User: The target is a SnoaL-like domain-containing protein from Venturiales, or one domain of it: MAASRYASEYPANLPFEERYRKFIEEFYQVSDTPSAHDQYVARFAPNARLVMASKVAVGAEEILALRRALWEKVNTRSHRPLKVFPFGANSDEVMIYGTVEYGFKDGRNGGLEWAAKGKLGVDETGKVVWRDYQVYMDTAAQNK

The starting minibinder is: GLAALVREARRLLEEILVLEERKAERRGADATLRQEISMVRQALRDGMAPESIQSFVLYDIILGSSDGTEDQARLDAAVYQLADVAEAMRS

Predicted structure:
């Protein structure tokens, strides 16, 4: 079996739902897929709060607008969600530490470290979603 | 030479600051725009250090919003020129 580049390290001996592990892995794959705007928005609950550093989006319409804006100057994004830290056994709250590499439309590259906090949930159809997701990033720290 | 690059970086940062302040007057300053203005002012105070410039450029490219105006187009062009100047300062 080929290892996914979106696979993360998790704490040893800490129960965490497999569907949440899979959701997190798939979320970053969708995030890095330029054409997957509807799929990206669908990863959030209808009234979810998405925070990207200084940007706040609440609900599907605002999340879609933010998602499109994040691609305006970017050709490629490549996330590495390195470690996932559930807040206790069988938690629906996580912190995630990772890196991201950007290919910009003007031909430049850039990268940075990021952290995120997330609140998971399961909607009425049994689908895993983010109920709250917030990314912290520092553009002074470059991962080139 | 280097002195010319520093002068050009200053000119671009000053132009960017004017355009960002006009954007703030036009539509109000959200948290992103306030942070950008602060970063530009810091780069000016710190003597146009390439590292300060690069931090601002990355922030604006990833998080900056477009409003489709001519001012925004001028702002975007100035940011790309500033990135070129900063890269030249390092070489």
């Amino acid at each position: 079996m080929a290892a996914s580049r979106y696979a993360s390290e998790y704490p040893a001996n800490l129960p965490f739902e497999e569907r949440y592990r899979k959701f997190i892995e798939e979320f970053y794959q969708v995030s890095d897929t330029p054409s997957a705007h509807d799929q990206y928005v669908a990863r959030f609950a209808p009234n979810a709060r998405l925070v990207m550093a200084s940007k706040v989006a609440v609900g599907a319409e605002e999340i879609l607008a933010l998602r499109r804006a994040l691609w305006e100057k970017v050709n490629t994004r490549s996330h590495r969600p390195l470690k996932v830290f559930p807040f206790g056994a069988n938690s629906d709250e996580v912190m995630i530490y990772g890196t991201v590499e950007y290919g910009f439309k003007d031909g430049r590259n850039g990268g940075l470290e990021w952290a995120a906090k997330g609140k998971l949930g399961v909607d009425e159809t049994g689908k895993v979603v983010w109920r709250d997701y917030q990314v912290y990033m520092d553009t002074a720290a470059q991962n080139k | 030479g280097l002195a010319a690059l520093v002068r050009e970086a200053r000119r671009l940062l000053e132009e960017i600051l004017v355009l960002e302040e006009r954007k703030a007057e036009r539509r109000g300053a959200d948290a992103t725009l306030r942070q950008e203005i602060s970063m530009v002012r810091q780069a000016l105070r710190d003597g146009m250090a390439p590292e300060s410039i690069q931090s601002f450029v990355l922030y604006d490219i990833i998080l900056g919003s477009s409003d489709g105006t001519e001012d925004q187009a001028r702002l975007d062009a100035a940011v790309y020129q500033l990135a070129d100047v900063a890269e030249a300062m390092r070489s």

Advisor: All structures and outcomes here are computed predictions, with no experiment to confirm them.

User: What does aspartate in place of the binder's Ser52 do?

Advisor: This candidate scores far below the starting design, our first reference. Ser52, in the binder's third helix, has no steady target contact, yet the mutation leaves no reliable pose. The contacts don't explain why.

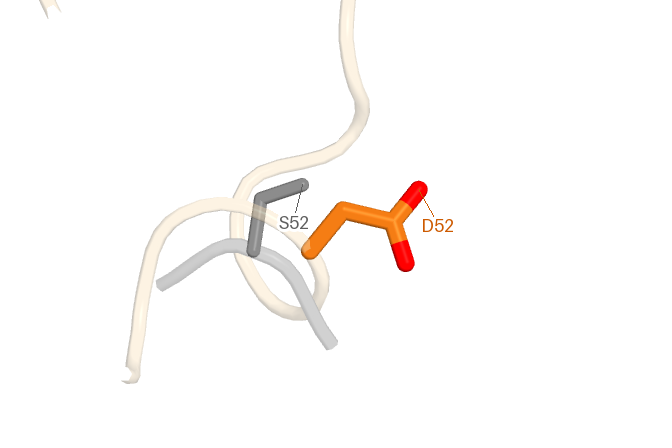
Aspartate in place of Ser52, overlaid on the earlier pose, with the old side chain gray, the new one orange and no target residue (blue in close-ups) near enough to draw. Here and below, any dashes link polar atoms that lie close in one sampled model; the description keeps to bonds found in a majority of the models.

User: And isoleucine in place of Ser55, with phenylalanine in place of Ile62?

Advisor: The pair is predicted to weaken binding greatly, and the pose becomes uncertain. Ser55 hydrogen-bonds to the target's Thr139 and Ala140, while Ile62 rests against its Tyr102 and Phe104. Losing the hydroxyl or crowding those rings could be responsible.

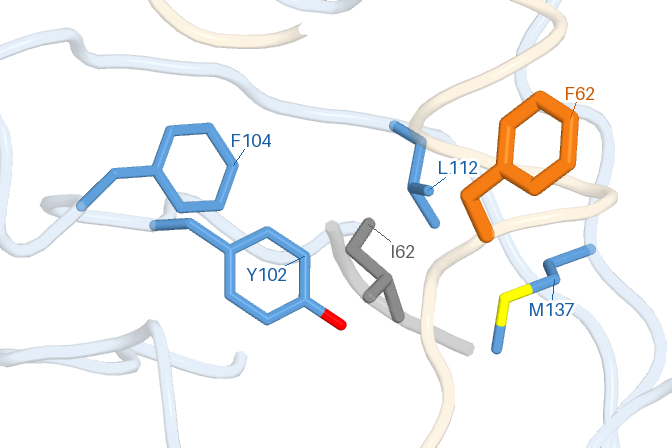
Phenylalanine in place of Ile62, overlaid on the earlier pose, with target Tyr102, Phe104, Leu112 and Met137.

User: What about leucine in place of Met39 and phenylalanine in place of Leu58?

Advisor: The candidate scores about level with the reference, which stays. Position 39 loses a glancing contact with the target's Thr139. Phe58 keeps leucine's target partners, Phe104 and Thr139, and also reaches Tyr102, Gly110, Gly111, Leu112 and Gln142. The ring seems to fit, but broader contact brings this pair no advantage.

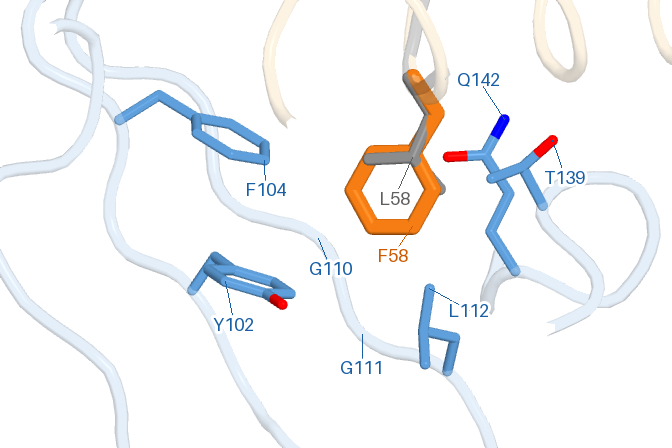
Phenylalanine in place of Leu58, with target Tyr102, Phe104, Gly110, Gly111, Leu112, Thr139 and Gln142.

User: Glutamine in place of Ile61, with leucine in place of Ile62?

Advisor: That is a far poorer predicted binder, with no dependable pose. Both isoleucines touch the target's Phe104, with Ile61 also meeting Lys73 and Ile62 meeting Tyr102. Added polarity or altered branching may spoil this hydrophobic packing.

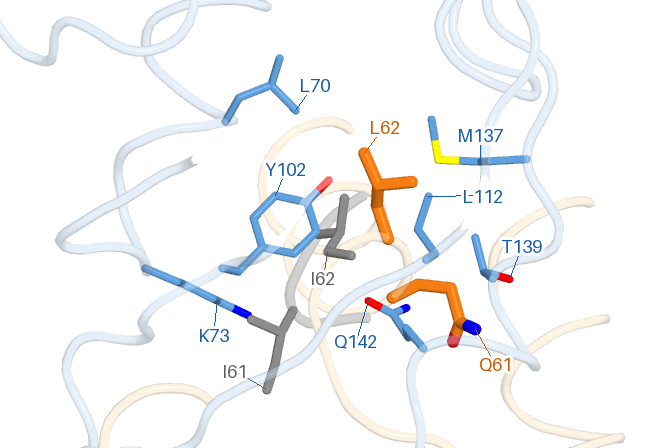
Glutamine in place of Ile61 and leucine in place of Ile62, with target residues including Leu70, Lys73 and Tyr102.

User: How about phenylalanine in place of Gln54 and tryptophan in place of Tyr59?

Advisor: It scores far below the reference and has no convincing placement. Gln54 has no steady partner, but Tyr59 hydrogen-bonds to the target's Ser54 and leans on Thr139. Tryptophan is bulkier and lacks that hydroxyl, though either mutation could be the cause.

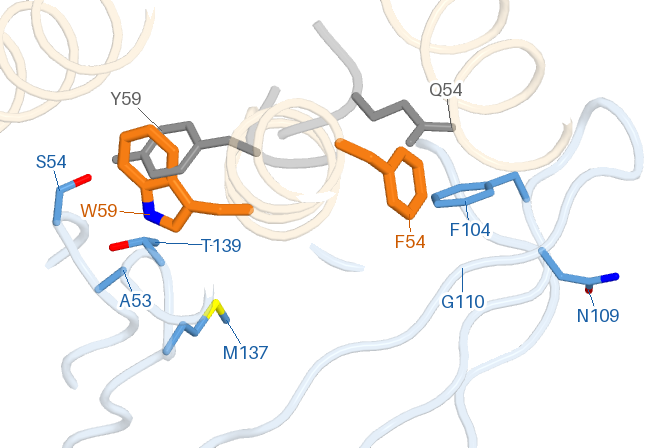
Phenylalanine in place of Gln54 and tryptophan in place of Tyr59, with target residues including Ser54, Phe104 and Thr139.

User: What happens with aspartate in place of Ser65?

Advisor: It is predicted to strengthen binding and becomes the reference. Ser65, in the loop after the third helix, only grazes the target's Lys55. Aspartate forms a salt bridge with it, so charge pairing probably explains the gain. The binder's Leu58 also picks up contact with target Leu112.

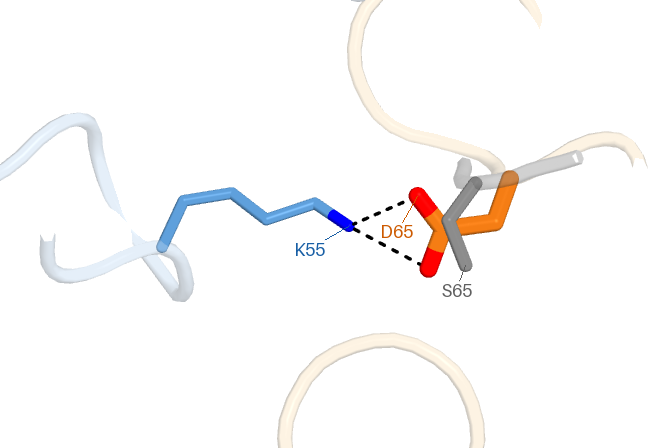
Aspartate in place of Ser65, with target Lys55.

User: Methionine in place of Gln54, plus glycine in place of Ala83?

Advisor: This candidate is a much poorer predicted binder, lacking a trustworthy pose. In the reference, Gln54 has a backbone hydrogen bond with the target's Gln142, and Ala83 touches its Arg108. Glycine removes that methyl group and may loosen the fourth helix, but its effect can't be separated from methionine's.

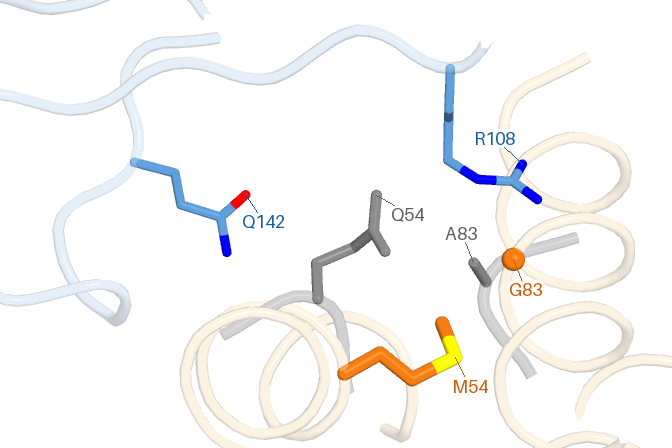
Glycine in place of Ala83 and methionine in place of Gln54, overlaid on the earlier pose, with target Arg108 and Gln142.

User: And tyrosine in place of Leu58?

Advisor: Tyrosine scores far below the reference, leaving the pose unresolved. Leu58 nestles against the target's Phe104, Leu112 and Thr139. Since phenylalanine is tolerated in an earlier candidate, the likely trouble is the extra hydroxyl in a largely nonpolar site.

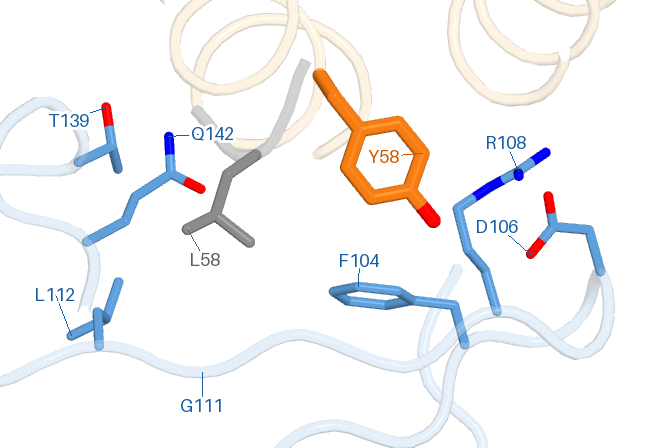
Tyrosine in place of Leu58, overlaid on the earlier pose, with target residues including Phe104, Leu112 and Thr139.

User: What about phenylalanine in place of Asp84 and glutamine in place of Glu87?

Advisor: Predicted binding weakens sharply, and no reliable pose remains. Both acids, on the fourth helix, form salt bridges with the target's Arg108. Neutral replacements cannot, which suggests that negative charge matters here, without showing which acid matters more.

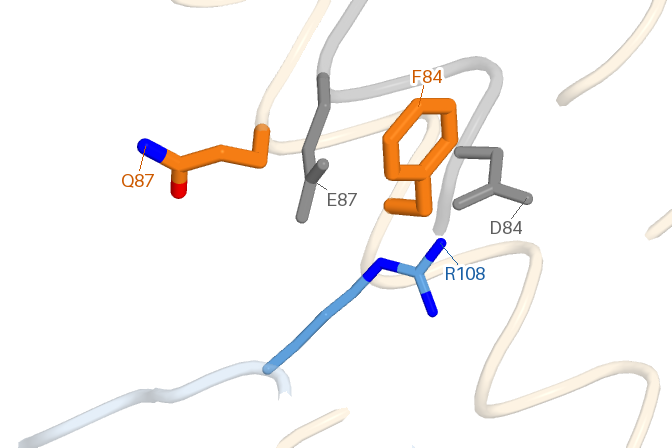
Phenylalanine in place of Asp84 and glutamine in place of Glu87, with target Arg108.

User: Alanine in place of Glu25, with tyrosine in place of Ile61?

Advisor: This is a better predicted binder, and both mutations enter the reference. Position 25 has no steady target contact either way. Tyr61 gives up isoleucine's contact with the target's Lys73, keeps Phe104, and adds packing and a hydrogen bond with Asp106. Elsewhere, Leu58 loses target Leu112 and Tyr80 loses a backbone hydrogen bond with target Arg108. Tyrosine is the likelier contributor, though this pair alone can't establish that.

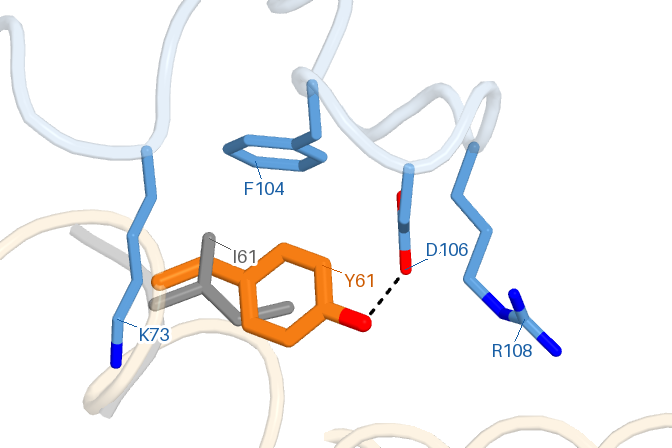
Tyrosine in place of Ile61, with target Lys73, Phe104, Asp106 and Arg108.

User: What does alanine in place of Leu58 do?

Advisor: It scores below the reference. Leucine here touches the target's Phe104, Thr139 and Gln142, whereas alanine reaches only Thr139, probably leaving hydrophobic space unfilled.

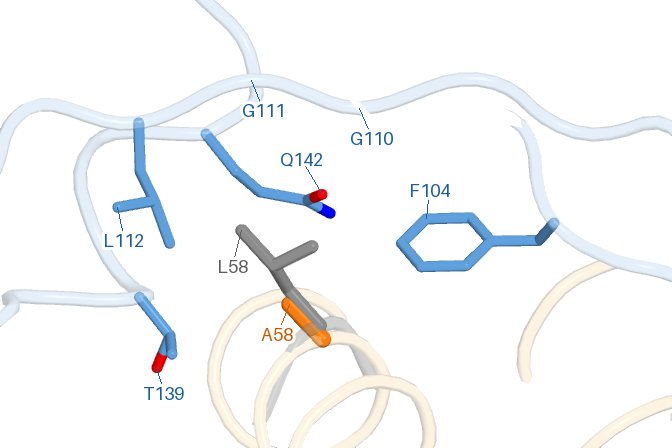
Alanine in place of Leu58, with target residues including Phe104, Thr139 and Gln142.

User: Histidine in place of Glu51?

Advisor: The mutation is predicted to weaken binding greatly, with no credible pose. Glu51, in the third helix, has no steady target partner, so the contacts offer no explanation.

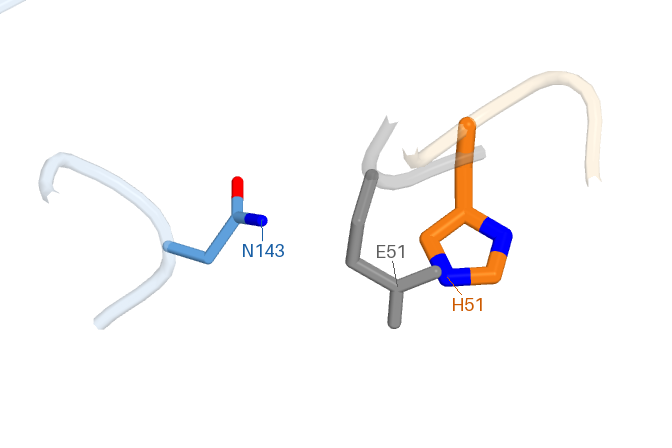
Histidine in place of Glu51, overlaid on the earlier pose, with target Asn143.

User: And tyrosine in place of Asp60?

Advisor: The candidate scores above the reference and replaces it. Asp60 has a salt bridge and a backbone hydrogen bond with the target's Lys73, while tyrosine packs against that lysine instead. The binder's Asp76 also loses its bridge to Lys73, but Gly64 gains a backbone hydrogen bond there, and Leu58 regains target Leu112. A ring against lysine's long carbon chain may suit this spot better than charge pairing.

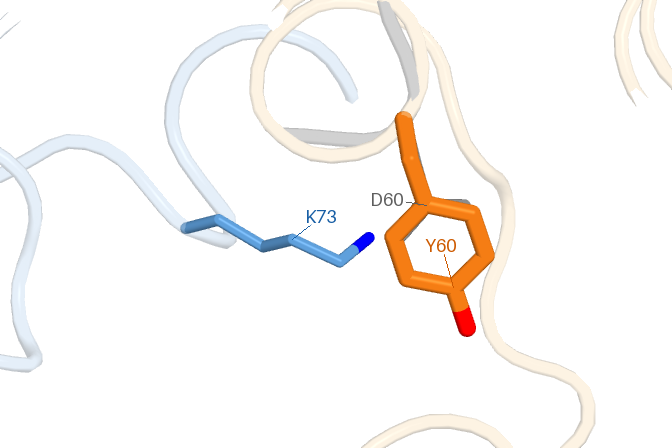
Tyrosine in place of Asp60, with target Lys73.

User: With Tyr60 present, what about alanine in place of Leu58?

Advisor: Now it is a far poorer predicted binder. Leucine's packing with the target's Phe104, Leu112 and Thr139 disappears, and the pose shifts. The binder also loses its links from Thr32 to target Ser54, Ser55 to target Ala140 and Asp65 to target Lys55. Leu58 appears to help seat the whole interface.

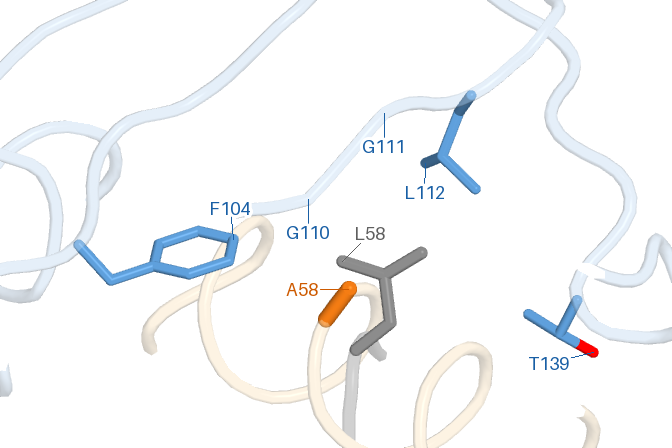
Alanine in place of Leu58, with target Phe104, Gly110, Gly111, Leu112 and Thr139.

User: Isoleucine in place of Tyr61?

Advisor: This reversal scores below the reference. Isoleucine touches the target's Lys73 and Phe104, but loses tyrosine's contact with Arg108 and its packing and hydrogen bond with Asp106. The binder's Tyr60 and Gly64 also let go of Lys73. With Ala25 unchanged, this shows that Tyr61 itself contributes.

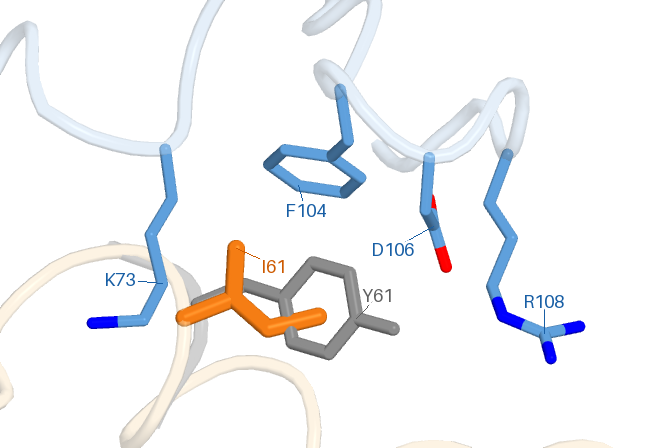
Isoleucine in place of Tyr61, with target Lys73, Phe104, Asp106 and Arg108.

User: What about leucine in place of Thr32?

Advisor: Leucine is predicted to weaken binding. Thr32, on the second helix, hydrogen-bonds to the target's Ser54 and touches its Lys55. Leucine keeps only the Lys55 contact, and the binder's Leu63 stops packing against that lysine. A small hydroxyl-bearing side chain seems to fit better.

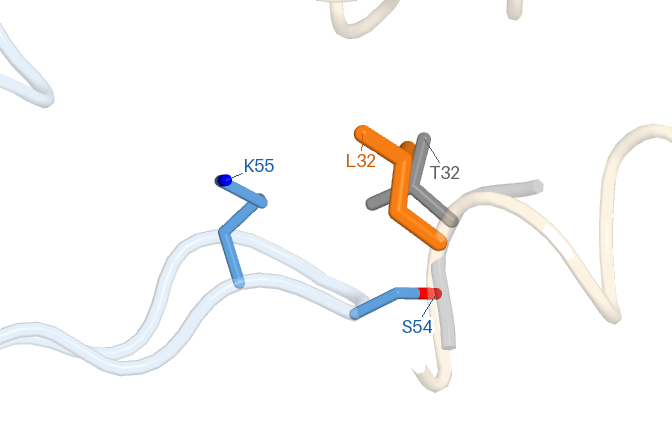
Leucine in place of Thr32, with target Ser54 and Lys55.

User: Which design is best overall?

Advisor: The reference carrying Ala25, Tyr60, Tyr61 and Asp65 scores far above the start and has a confidently predicted interface: GLAALVREARRLLEEILVLEERKAARRGADATLRQEISMVRQALRDGMAPESIQSFVLYYYILGDSDGTEDQARLDAAVYQLADVAEAMRS

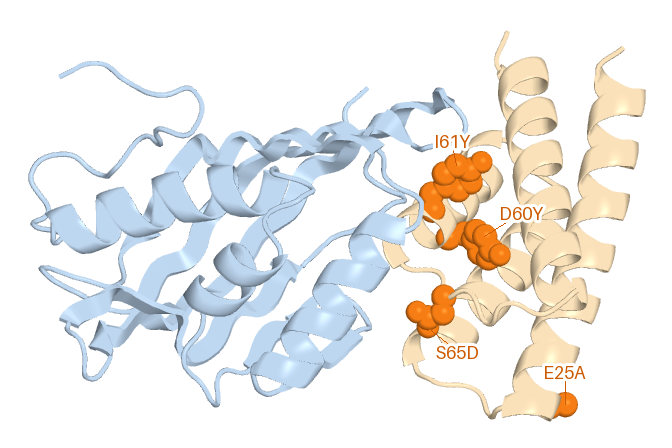
The final complex, with the target pale blue, the binder pale orange and side chains that differ from the start as orange spheres.

User: What does this target want from a binder?

Advisor: The predictions favor a hydrophobic center on the binder's third helix, with Leu58 and Ile62 covering the target's Tyr102, Phe104 and Leu112. Beside it, they favor Tyr61 spanning target Phe104 and Asp106, and Tyr60 against target Lys73.

Around that center, they favor acids: Asp65 for the target's Lys55, and Asp84 and Glu87 for its Arg108. Hydroxyl groups complete the interface, with Thr32 and Tyr59 bonding to target Ser54, and Ser55 to target Thr139 and Ala140. The evidence for positions 55, 59, 62, 84 and 87 comes from contacts and paired mutations, so their individual importance is less certain.

The predictions argue against alanine or tyrosine at 58, leucine at 32, isoleucine at 61 and neutralizing both acids facing Arg108. They also disfavor histidine at 51 and aspartate at 52, so a position without steady target contact is not necessarily free to change.